The target is 3-dehydroquinate dehydratase from Xanthomonas. The site spans strands, helices and loops, with both hydrophobic and charged side chains.

Target sequence: MAIVLLRGPESVAGHRGRPARIAAPVMTHLLDHAGRAGKSLAVRSCASEKELLQALTQADRSGVEVLLLDPGACSDSAATAAAVAQLRRPYVEVHDDACDCREPCLLTASPQRLGQVGGDCAQGYALALSIALEHLGYHGDEGDVHVGP

The binder is a nanobody, starting from: DVQLVESGGGLVQAGGSLRVSCAASGRTFSIADMGWFRQAPGKEREFVAAINLAYDSTYYADSVKGRFTISRDSAKNTVYLQMNSLKPEDTAVYYCAADDFAFFNPSPRPSFYEYWGQGTQVTVSS

Numbering is sequential along each chain, not by an antibody scheme. Initially, the binder's CDR3 lies along target residues 42 to 44, CDR2 meets target R21 and I22, and CDR1 touches target E51. All structures and outcomes here are computed, and none comes from an assay. Each mutant is built on and compared with the reference, the best design so far.

Should I prioritize F101E+F104H? No, predicted binding falls sharply. In CDR3, F101 rests on target V4, R44, Q58 and A59, and F104 on target M27, L31 and V43. The mutant has no reliable pose. Polar side chains probably suit these surfaces poorly, but the two effects cannot be separated here.

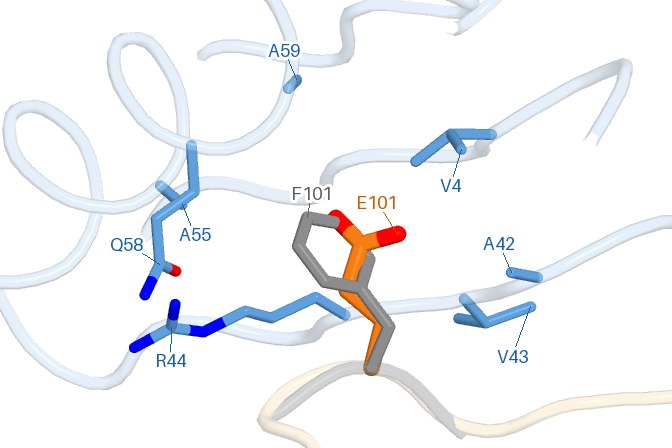
F101E on the reference pose near target V4, R44 and Q58, with the old side chain gray, the new one orange and target residues blue. Each close-up shows one of several predicted models, with close polar atoms joined by dashes; the discussion ignores those that don't recur across predictions.

Would F101Y+E114M make binding worse or better? Better, as modelled. Y101 keeps target V4 and R44 and trades Q58 and A59 for A42 and R61. In CDR3, E114 only grazes target Q58 and R61, whereas M114 lies against R61. Binder F29 also gains a backbone hydrogen bond to target R18. Neither substitution can take sole credit, and both enter the reference.

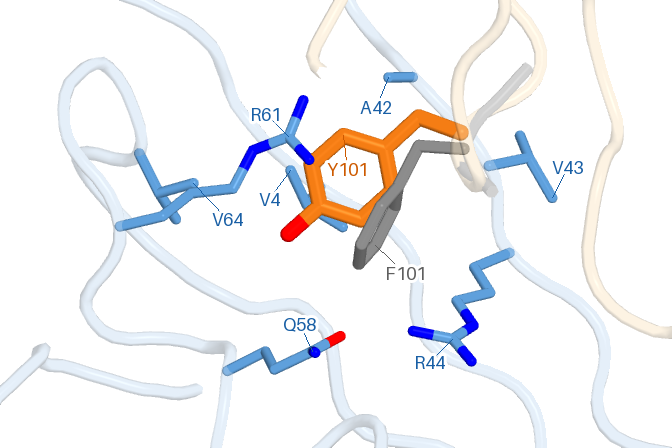
F101Y beside target V4, A42, R44 and R61.

Is S30E+F104I worth making? Probably not; binding is predicted to fall steeply. S30, in CDR1, brushes target R44 and E51, and the mutant has no dependable pose. Glutamate might repel E51, or branched isoleucine might fit F104's hydrophobic patch badly.

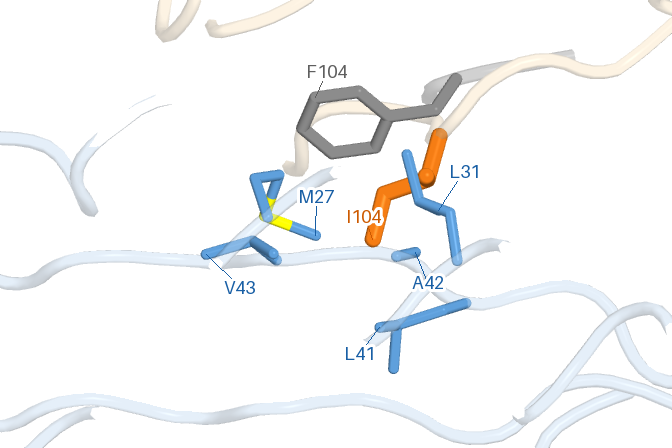
F104I on the reference pose near target M27, L31 and V43.

Does Y101E reduce affinity? Yes, predicted affinity drops greatly, and no convincing pose emerges. Target R44 and R61 might seem to invite an acid, but tyrosine also covers target V4 and A42. Its broad ring probably matters more than a complementary charge.

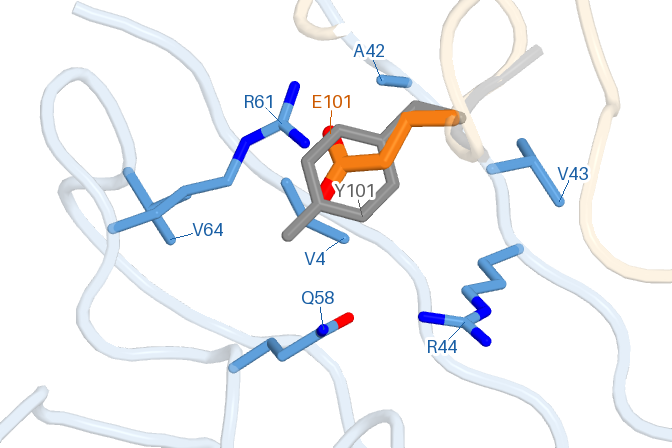
Y101E on the reference pose near target V4, R44 and R61.

Is the F29D mutant a tighter or a looser binder? Tighter, by prediction. Aspartate keeps the backbone hydrogen bond to target R18 and adds a salt bridge to it, although it sits near the like charge of target E51, which phenylalanine leaned on. Binder Y55 gains contact with target A24, while M114 leaves target R61. A polar residue plausibly suits these charged surroundings, and F29D joins the reference.

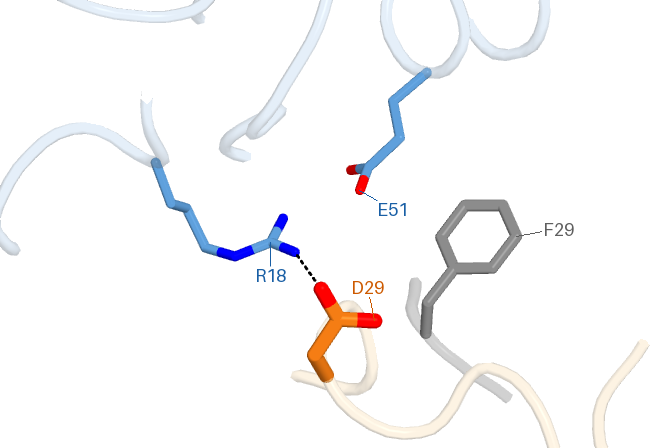
F29D with target R18 and E51.

Should Y101T be a priority? No, computed binding falls a long way. Tyrosine now spans target V4, A42, V43, R44 and R61, while threonine yields no reliable pose. Since threonine is neutral, the problem it shares with glutamate is probably the missing ring.

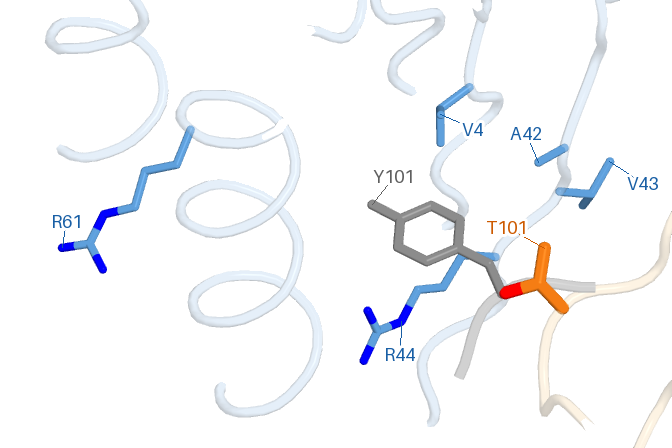
Y101T beside target V4, A42, V43, R44 and R61.

Hypothetically, would N105G make binding worse or better? Much worse, in the model. Neither residue at this CDR3 position touches the target consistently, so direct contacts do not explain it. Binder F104 gains packing and a backbone hydrogen bond with target L41, while Y55 loses target A24 and F103 loses target M1. Glycine may loosen the loop and alter its seating.

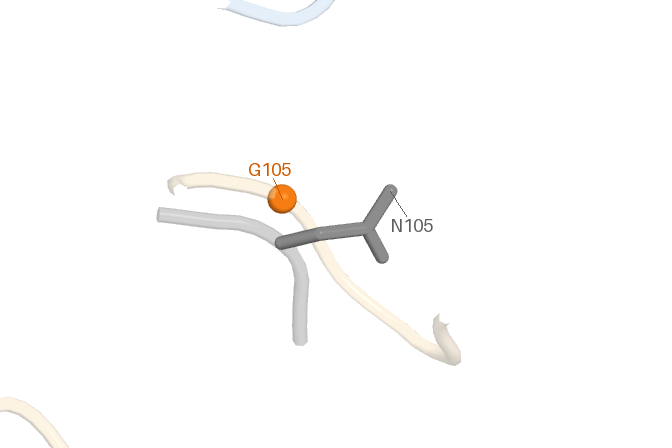
N105G, with no target residue close enough to draw.

What about A54D+F104H: is it worth it? Probably not; a large loss of binding is predicted. In CDR2, D54 keeps alanine's backbone hydrogen bond to target R21 without adding a salt bridge. H104 retains target M27 and L31 but exchanges V43 for packing and a backbone hydrogen bond with L41. Binder N105 gains target S40, while the Y55 contact with target A24 and the F103 contact with target M1 disappear. Either substitution could contribute.

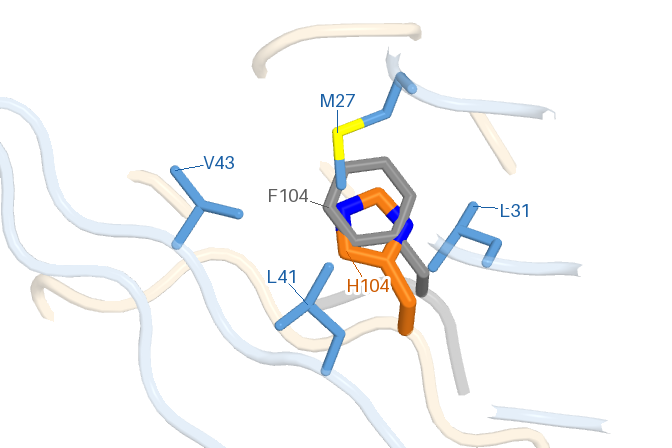
F104H with target M27, L31, L41 and V43.

Does F104H alone reduce affinity? Yes, modelled affinity decreases sharply, even without A54D. Histidine again keeps target M27 and L31, bonds to the L41 backbone and loses V43, and binder Y55 leaves target A24. A smaller, polar ring seems a poor match for this hydrophobic patch.

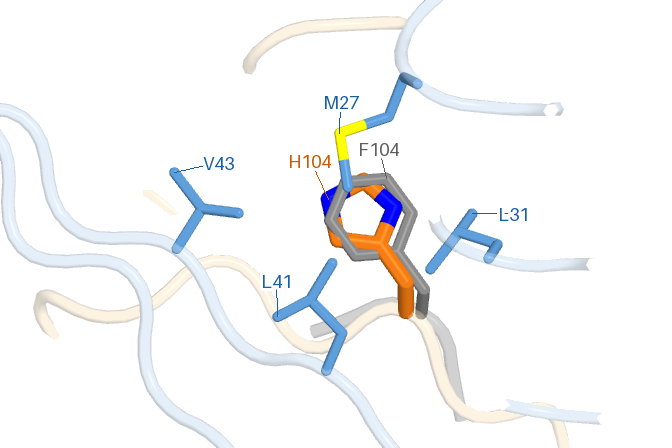
F104H beside target M27, L31, L41 and V43.

Now that the reference carries D29, is Y101E tighter or looser? Far looser, by prediction. As before, tyrosine's packing from target V4 to R61 gives way to an uncertain pose. The change in CDR1 apparently cannot make up for the ring.

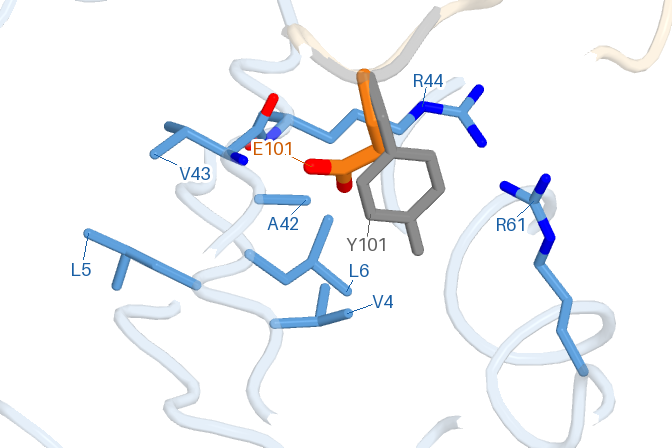
Y101E on the reference pose near target V4, A42, R44 and R61.

Should I prioritize F104L? No, expected binding falls steeply, with no trustworthy pose. Leucine is hydrophobic but smaller than phenylalanine and not flat. Covering target M27, L31 and V43 therefore seems to take the right shape as well as the right chemistry.

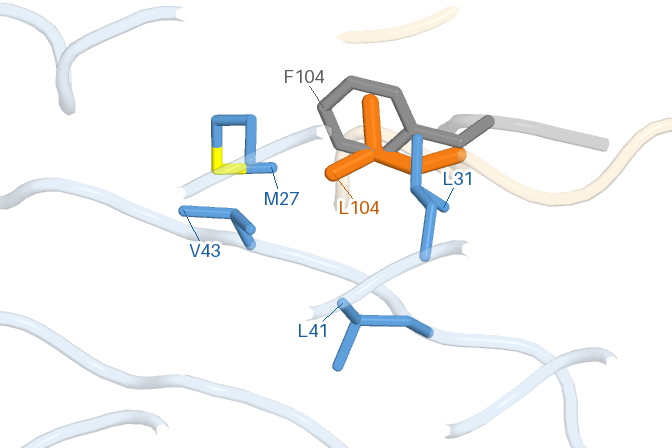
F104L near target M27, L31, L41 and V43.

Would Y55A make binding worse or better? Worse, as computed. This CDR2 tyrosine lies against target R21, A24 and M27 and hydrogen-bonds to the I22 backbone, while alanine only skims R21. Binder L53 gains a backbone hydrogen bond and D56 a salt bridge, both to target R21, and F104 bonds to the target L41 backbone. These apparently fail to replace the ring and its hydroxyl.

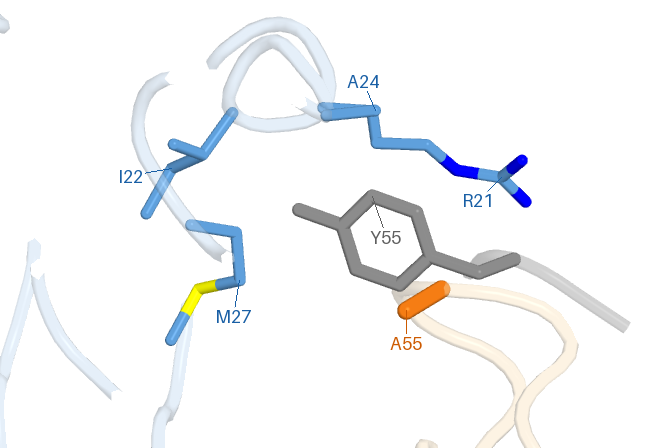
Y55A with target R21, I22, A24 and M27.

Is F104M worth trying? Probably not; predicted binding drops greatly. Methionine keeps target M27 and L31 but, like histidine, loses V43 and bonds to the L41 backbone, also packing against L41. Binder D56 gains a salt bridge to target R21, D29 loses its bridge to target R18, and Y55 leaves target A24. A flexible chain probably cannot fill the patch as a phenyl ring does.

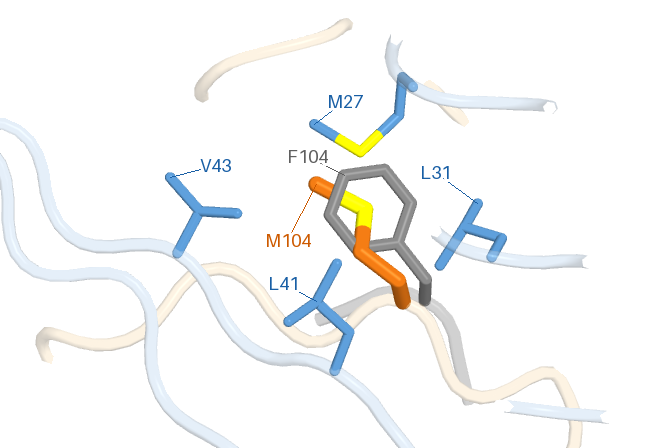
F104M beside target M27, L31, L41 and V43.

Does S111N reduce affinity? No, predicted affinity is about steady. This CDR3 serine only grazes target R61, and asparagine makes no lasting contact, so little seems to be at stake. The reference keeps serine.

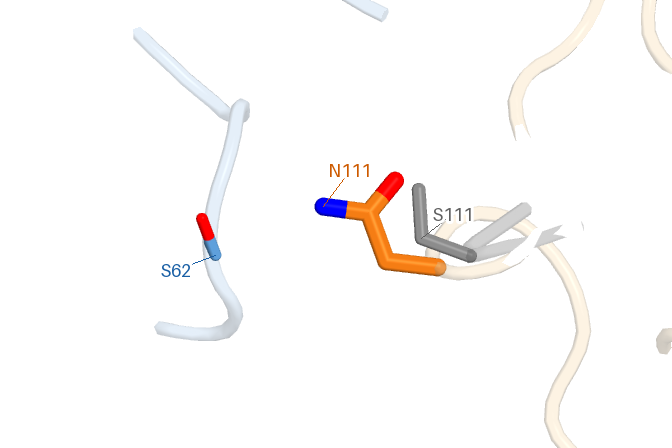
S111N near target S62.

Is R27H+D99Y tighter or looser than the reference? Much looser, in the model, and without a reliable pose. R27, in CDR1, has no persistent target contact, whereas D99, in CDR3, forms a salt bridge with target R61. Losing that bridge is a plausible cause, though neither substitution is tested alone.

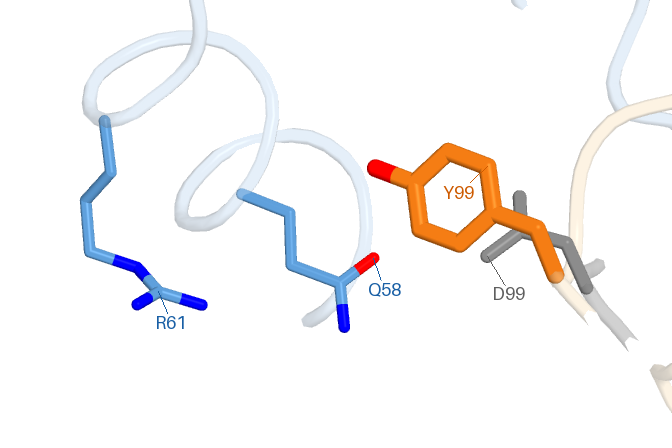
D99Y near target Q58 and R61.

Should I prioritize D29N? There is no particular reason to; computed binding is about unchanged. Asparagine keeps the backbone hydrogen bond to target R18 and drops both the salt bridge and the like-charge contact with target E51. These may cancel, suggesting that a small polar side chain matters more than charge. Binder Y55 also loses target A24, so that contact alone is unlikely to explain the earlier declines. The reference keeps aspartate.

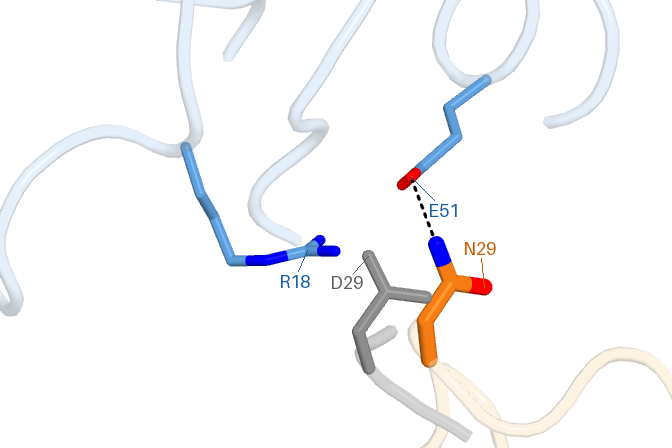
D29N with target R18 and E51.

The best design overall carries F29D+F101Y+E114M. It has a confidently modelled interface and is predicted to bind far better than the start.

Final sequence: DVQLVESGGGLVQAGGSLRVSCAASGRTDSIADMGWFRQAPGKEREFVAAINLAYDSTYYADSVKGRFTISRDSAKNTVYLQMNSLKPEDTAVYYCAADDYAFFNPSPRPSFYMYWGQGTQVTVSS

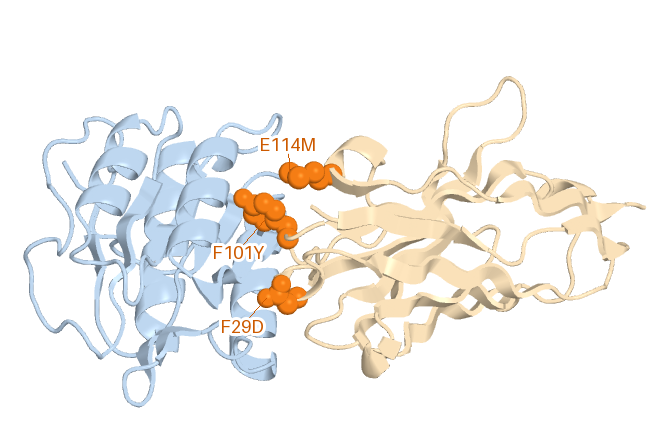
The final complex, with the target pale blue, the binder pale orange and the side chains that differ from the start as orange spheres.

For this target, the predictions favor three aromatic binder residues: phenylalanine at 104 on target M27, L31 and V43; tyrosine at 101 across target V4, A42 to R44 and R61; and tyrosine at 55 against target R21 to M27. Between the CDR3 rings, binder A102 pairs backbones with target V43, and F103 covers target M1 and A42. Position 29, beside target R18, suits aspartate or asparagine. Binder D99 and D100 form salt bridges with target R61 and R44 respectively and look worth keeping, though their individual value is untested.

The predictions disfavor glutamate or threonine at binder position 101, histidine, leucine or methionine at 104, alanine at 55 and glycine at 105. A new backbone hydrogen bond to target L41 is no sign of progress, since it appears only in mutants predicted to bind less well.